User: How can a small protein grip a site that mixes an exposed strand, greasy patches and charges of both signs? The target is a DUF4258 domain-containing protein from Alphaproteobacteria, and the binder has 72 residues.

Target: MREPERRIIEMRLEREKLERRIHELADVGEVAFGSHAIERMEERGISDVQVLRALKTGEIRGDVTPGDRPAEWKCKIVEKMRGMREIGVVTIVIRNKRLFIKTVEWEDLK

Starting binder: MRVRQRLIEALEGKKELSVSIYMDDETRELDAYVLSVSEDRVKLREVKDGTVYIRPIERVLRVSLDGNVVRQ

Folding the sequences together gives this model.
């Protein structure tokens, strides 16, 4: 296997590992909501139950980028809901041990 | 039970309290308002930055309200 192909496979595996970790952290309730996320949830009629469900079963969509501090990874988790609705949860994974929710949006309305 | 009752008192009185919560394999100290108390969970809004924590009540180890301290 050529070196570039190995790197693509390794990136895919790391992404899948992060996604699984997010599901685990959501299952045990290691989640905190930022004030901006709370404001967006109120404005958009998105409940904390819906956000927690999206974190437990959703998929990472888009890029995974470094957060503001060491050992932080920022990504968006997307969960399909009824009809055409999709909820997007912008999440920071902190030291692989807890989730901080930065904002929440209806992905299908973007 | 005494922790849960104190949380309810803070909620009903709309009072700031000091709490110790076990989270991320450590104990965290925060000043907060109680937003809700259910059978087994409490929703807390941290005064410092507005962060909301939804935690099992059993993981709230200490509450200080009006200078009165209770522990799990």
């Amino acid at each position: 296997m050529r070196e570039p192909e190995r790197r693509i496979i390794e990136m895919r595996l790391e992404r899948e590992k992060l996604e699984r970790r997010i599901h685990e952290l959501a299952d045990v309730g290691e989640v905190a909501f930022g004030s901006h996320a709370i404001e967006r949830m109120e404005e958009r009629g998105i409940s904390d139950v819906q956000v927690l469900r999206a974190l437990k079963t959703g998929e990472i969509r888009g890029d995974v980028t470094p957060g503001d501090r060491p050992a932080e990874w920022k990504c968006k988790i997307v969960e399909k809901m009824r009809g055409m609705r999709e909820i997007g949860v912008v999440t920071i994974v902190i030291r692989n041990k807890r989730l901080f929710i930065k904002t929440v949006e209806w992905e299908d309305l973007k | 039970m005494r922790v849960r009752q104190r949380l309810i008192e803070a909620l009903e009185g709309k009072k700031e309290l000091s709490v110790s919560i076990y989270m991320d394999d450590e104990t965290r100290e925060l000043d907060a308002y109680v937003l809700s108390v259910s059978e087994d969970r409490v929703k807390l809004r941290e005064v410092k930055d507005g962060t909301v924590y939804i935690r099992p009540i059993e993981r709230v180890l200490r509450v200080s309200l009006d200078g009165n301290v209770v522990r799990q």

Expert: It has to satisfy backbone hydrogen bonds, nonpolar surfaces and charges together. At the start, the binder's fourth strand pairs with the target's strand at Phe33, flanked by salt bridges to the target's Glu30, Asp48, Arg95, Lys97 and Arg98. All structures and binding effects here come from computation, not measurement.

User: Each step mutates the current lead, initially the starting binder. With Gly50→Asn, is it predicted to hold the target more firmly?

Expert: No, about as firmly as before. Gly50, in the fourth strand, only grazes the target's Phe33 and Ser35. The variant's pose is too uncertain to interpret, and the lead stays.

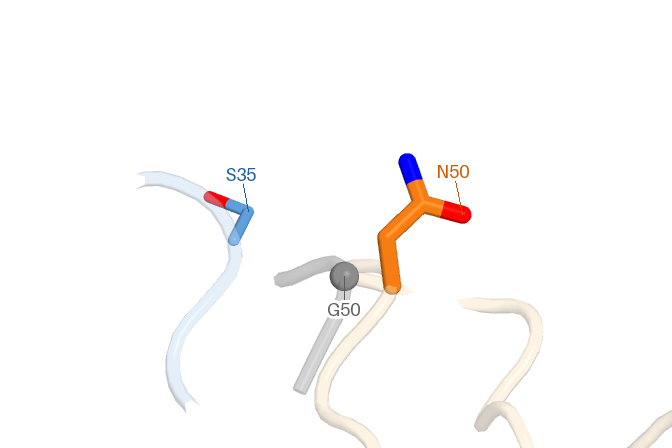
Gly50→Asn near the target's Ser35, with old side chains gray, new ones orange and target residues blue. Only one of the repeated predictions is pictured each time, with dashes for its possible hydrogen bonds; the text counts only contacts that most of the models share.

User: Say whether Arg55→Lys raises predicted binding.

Expert: It doesn't; binding is flat. Lysine keeps this fourth-strand position's salt bridge to the target's Glu30 and hydrogen bond to the Gly29 backbone. Either cation seems to serve, and arginine stays.

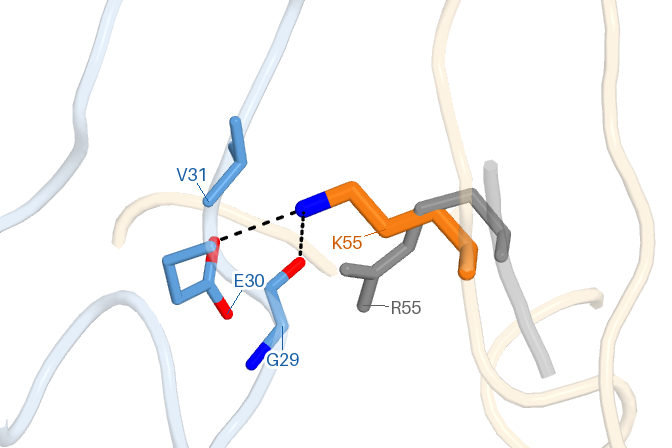
Arg55→Lys with the target's Gly29, Glu30 and Val31.

User: True or false: the Arg55→Glu variant is predicted to bind less tightly than the current lead.

Expert: True, less tightly, so it is dropped. No reliable pose emerges, but an acid replacing the partner of the target's Glu30 plausibly turns attraction into repulsion.

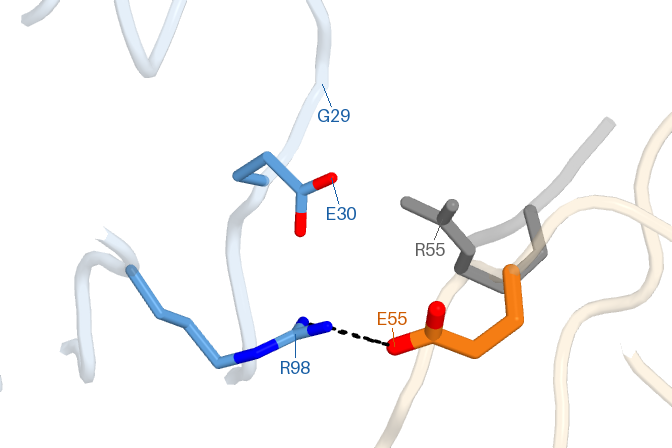
Arg55→Glu with the target's Gly29, Glu30 and Arg98.

User: After Ile54→Thr, is the binder expected to bind more or less avidly?

Expert: Less avidly, it seems. Ile54, also in the fourth strand, rests against the target's Phe33 and Asp48. Threonine's placement is uncertain, but being smaller and more polar, it probably covers the aromatic ring poorly.

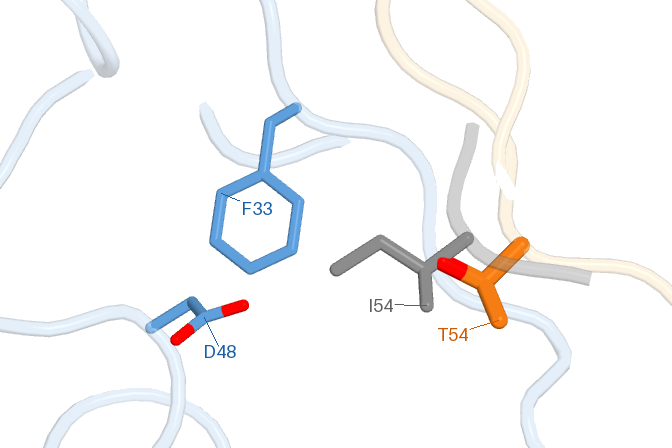
Ile54→Thr with the target's Phe33 and Asp48.

User: Does Ile54→Ala reduce predicted binding?

Expert: Yes, it reduces it, again without a trustworthy pose. Alanine is nonpolar but tiny, so both substitutions suggest that this position needs hydrophobic bulk. Isoleucine stays.

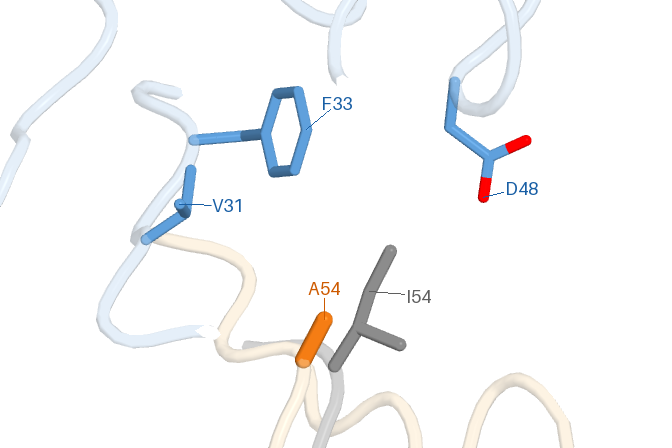
Ile54→Ala with the target's Val31, Phe33 and Asp48.

User: Would Met23→Asn give a firmer hold in the predictions?

Expert: Yes, far firmer, and it becomes the current lead. This first-strand residue shifts from touching the target's Glu30 to touching Arg98. The binder's Arg41 gains hydrogen bonds to the backbone of the target's Ala26, Asp27 and Gly29, although the binder's Ile54 loses contact with Asp48 and its Arg55 loses the Gly29 bond. A small polar residue may let the binder settle better among these charges.

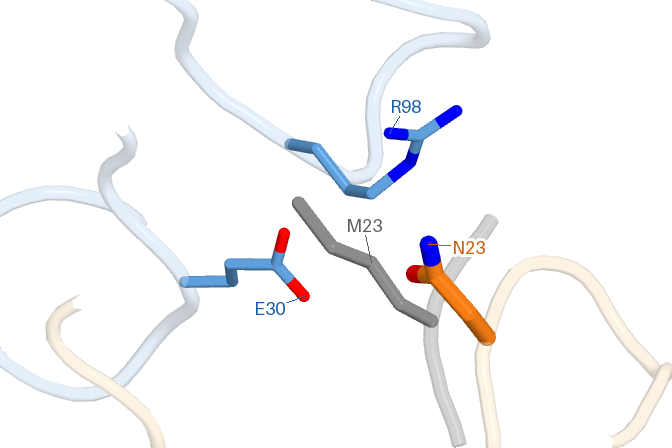
Met23→Asn with the target's Glu30 and Arg98, the old binder overlaid on the new pose.

User: Say whether Glu26→Arg raises computed binding.

Expert: It doesn't; it lowers it sharply and is discarded. Glu26, in the second strand, has no steady target contact, but arginine brings positive charge near the target's Arg95. The binder's Asp24 also loses its bridge to Arg98, and its Arg41 loses the Gly29 bond. Repulsion may contribute.

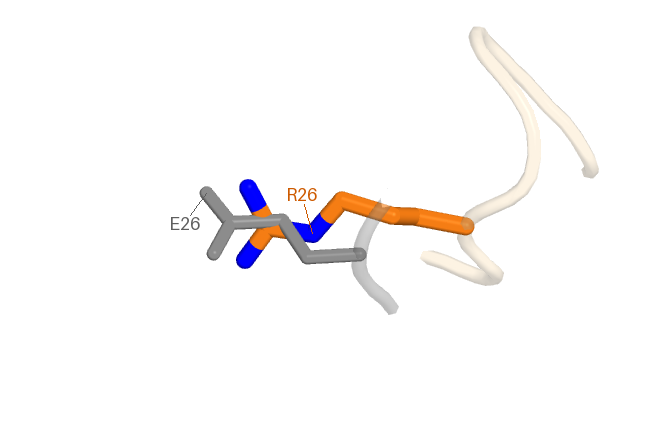
Glu26→Arg, with no target residue near enough to draw.

User: True or false: Arg55→Asn leaves the binder less tightly bound in the model.

Expert: False; it binds far more tightly and becomes the current lead. Asparagine trades the salt bridge with the target's Glu30 for a hydrogen bond, still lying against that residue. The binder's Glu26 now bridges to the target's Arg95 and Arg98, while its Asp24 lets go of Arg98. Given the lysine and glutamate results, position 55 seems to need a hydrogen-bond donor, and a short neutral one may fit best.

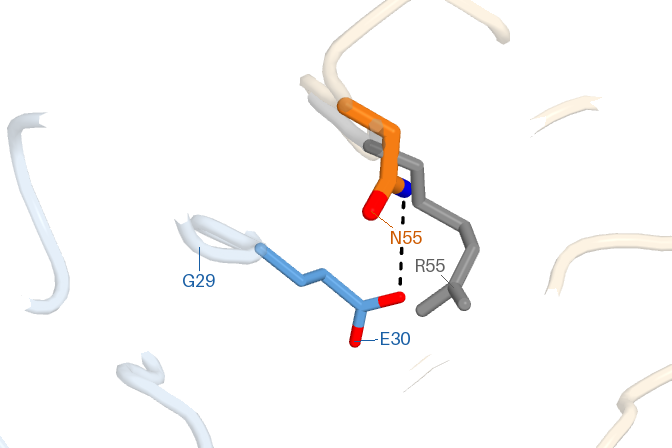
Arg55→Asn with the target's Gly29 and Glu30.

User: After Glu26→Arg on this lead, is predicted binding more or less avid?

Expert: Apparently neither, so glutamate stays. Both of its salt bridges vanish and arginine again sits near the target's Arg95, but the binder's Asp24 picks up a bridge to Arg95. That may compensate, though the contacts don't fully explain why the same mutation costs so much on the earlier lead.

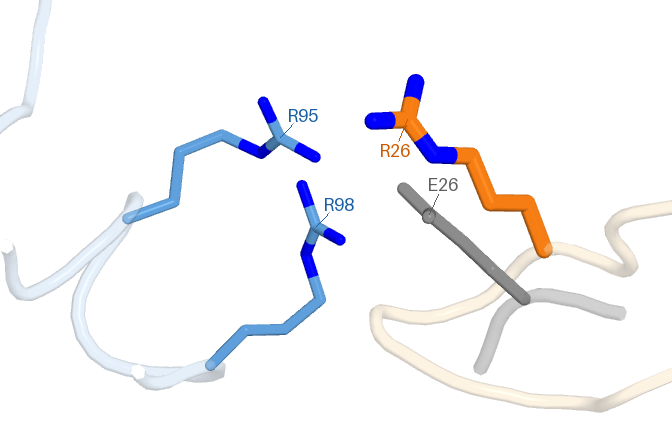
Glu26→Arg with the target's Arg95 and Arg98.

User: Does Arg41→Asn reduce modelled binding?

Expert: Yes, it reduces it, so arginine stays. From the third strand, Arg41 hydrogen-bonds to the backbone of the target's Ala26 and Asp27, whereas asparagine makes no lasting contact. That reach appears to outweigh arginine's closeness to the target's positive Lys56.

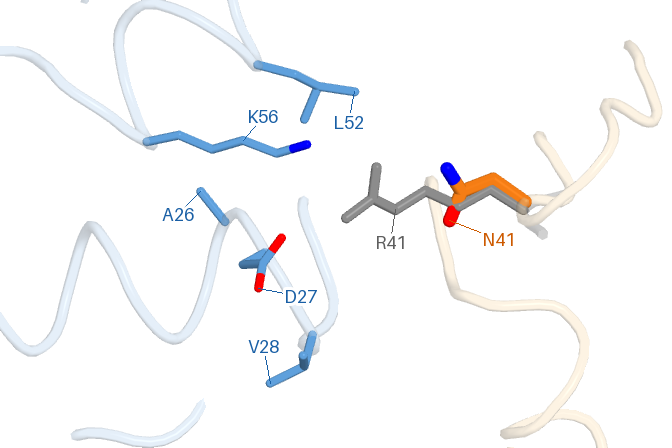
Arg41→Asn with the target's Ala26, Asp27, Val28, Leu52 and Lys56.

User: Would Tyr53→Met be expected to tighten the grip?

Expert: No, it is about as firm as before, and tyrosine stays. Both side chains lie against the target's Glu30 and Ala32 from the fourth strand, suggesting that the ring is dispensable.

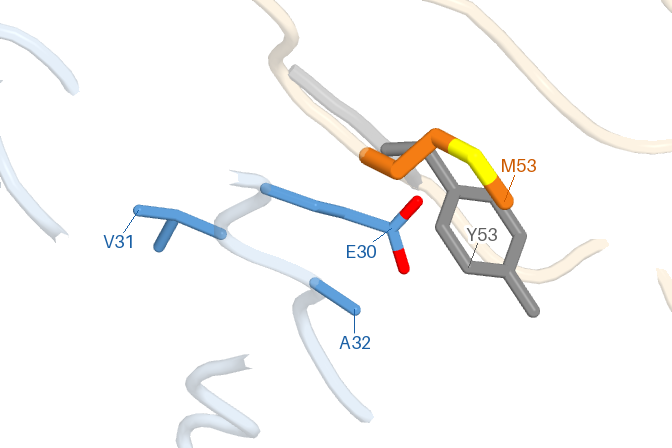
Tyr53→Met with the target's Glu30, Val31 and Ala32.

User: Say whether Asn23→Met raises predicted binding.

Expert: It doesn't; it lowers it greatly. Asparagine only brushes the target's Glu30, and methionine brushes Glu30 and Arg98. The binder's Arg59 gains a bridge to Glu30, but its Arg28 loses one, and its Glu26 loses both of its own. The longer side chain may unsettle this charged network.

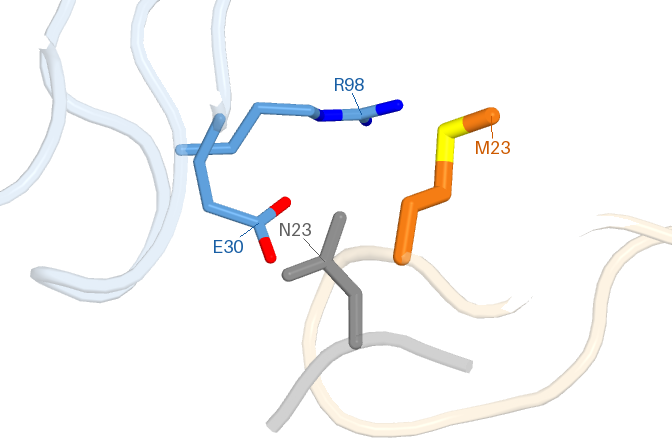
Asn23→Met with the target's Glu30 and Arg98.

User: True or false: Asn23→Phe is computed to bind less tightly than the current lead.

Expert: True, much less tightly. The ring leans on the target's Arg98, but the binder's Asn55 loses its hydrogen bond to Glu30, and its Val52 loses packing against Phe33. Bulk here seems to disturb the fourth strand's fit.

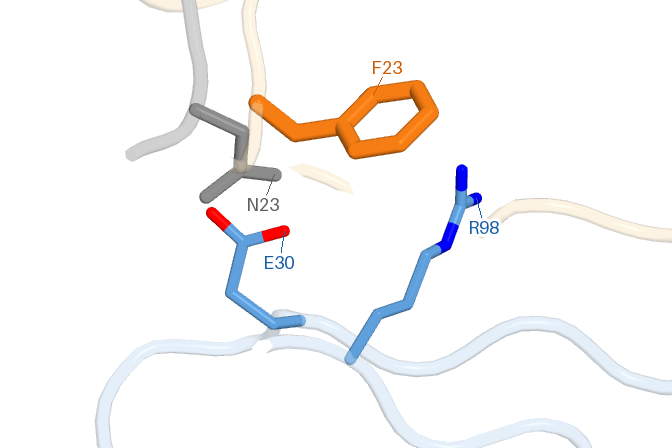
Asn23→Phe with the target's Glu30 and Arg98.

User: After Asn23→Tyr, is modelled binding more or less avid?

Expert: Far less avid, it seems, with no dependable pose to inspect. A hydroxyl apparently cannot make up for a large ring. Asparagine stays.

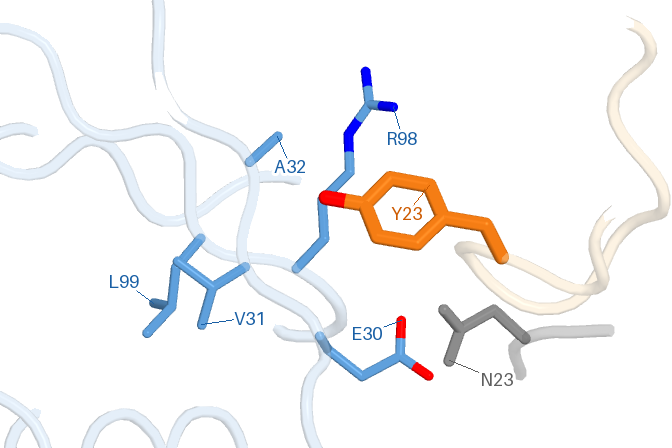
Asn23→Tyr with the target's Glu30, Val31, Ala32, Arg98 and Leu99.

User: Does Lys43→His reduce predicted binding?

Expert: Yes, it reduces it, so lysine stays. This third-strand residue's salt bridge to the target's Asp48 becomes a hydrogen bond, and the binder's Ile54 loses contact with Asp48. Histidine, shorter and mostly neutral, is probably a poorer partner for that acid.

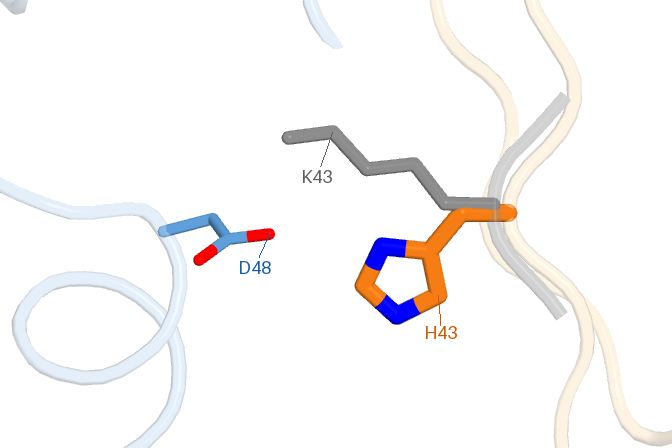
Lys43→His with the target's Asp48.

User: With Arg59→Gln, is the binder predicted to hold on more firmly?

Expert: Yes, more firmly, and it becomes the current lead. This loop residue gives up a hydrogen bond to the target's Val28 backbone and only skims Glu30. The binder's Asn23 now hydrogen-bonds to the target's Glu30 and Lys97 backbone, while its Glu26 loses both bridges. The benefit therefore looks indirect.

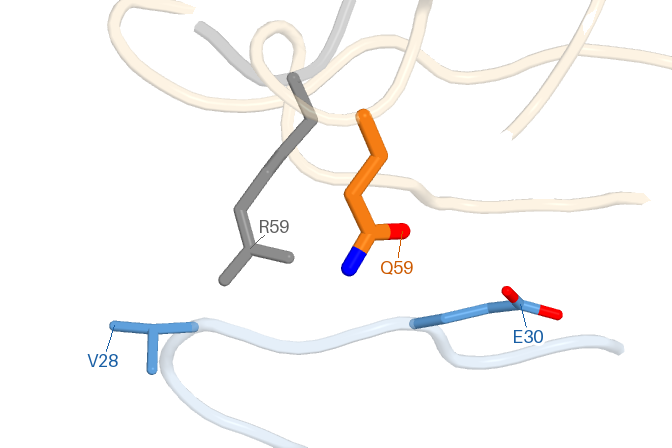
Arg59→Gln with the target's Val28 and Glu30.

User: Say whether Val52→Leu raises expected binding.

Expert: It doesn't; binding is flat, and valine stays. Both residues pair backbone to backbone with the target's Phe33 and pack against it. Leucine exchanges contact with the target's Ile38 for Asp48, apparently an even trade.

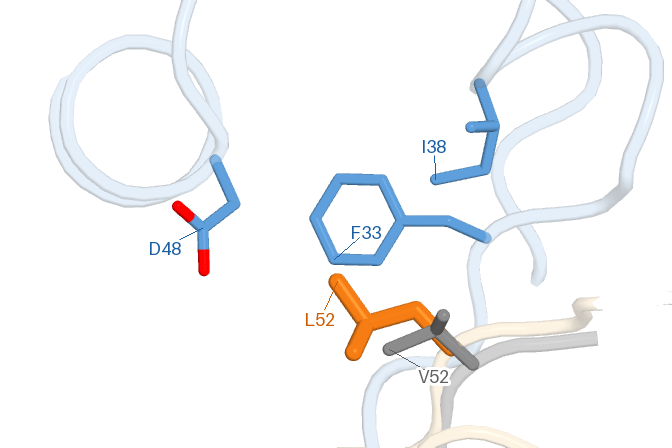
Val52→Leu with the target's Phe33, Ile38 and Asp48.

User: Which design comes out best overall?

Expert: The one carrying Met23→Asn + Arg55→Asn + Arg59→Gln. It is predicted to bind far better than the start, with a confidently modelled interface.

Final binder: MRVRQRLIEALEGKKELSVSIYNDDETRELDAYVLSVSEDRVKLREVKDGTVYINPIEQVLRVSLDGNVVRQ

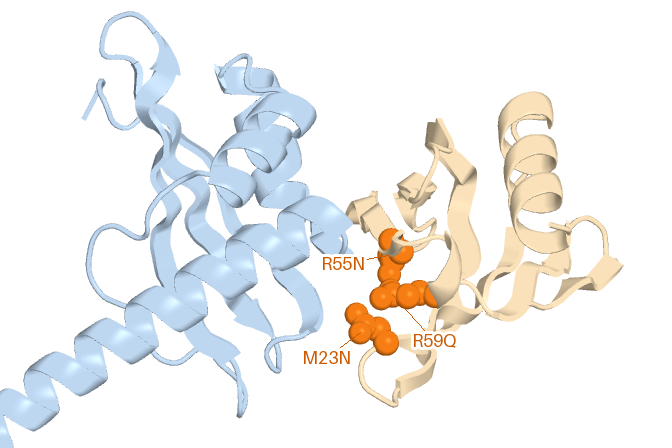
The final complex, with the target pale blue, the binder pale orange and the mutated side chains as orange spheres.

User: What does this target want from a binder?

Expert: The predictions favor a strand whose positions 52 and 54 pair with the backbone of the target's Phe33 and Val31. Valine or leucine suits 52, isoleucine suits 54, and tyrosine or methionine at 53 covers the target's Ala32.

Around the target's Glu30, they favor neutral amides: asparagine at binder positions 23 and 55, and glutamine at 59. Long cations suit 41, which reaches the target's backbone at Ala26, Asp27 and Gly29, and 43, which meets its Asp48. The binder's Asp24 pairs with the target's Arg95, though it is never mutated to test its value.

They disfavor bulky residues at 23, an acid at 55, small ones at 54, asparagine at 41 and histidine at 43. Arginine at 26 is neutral at best and very costly at worst.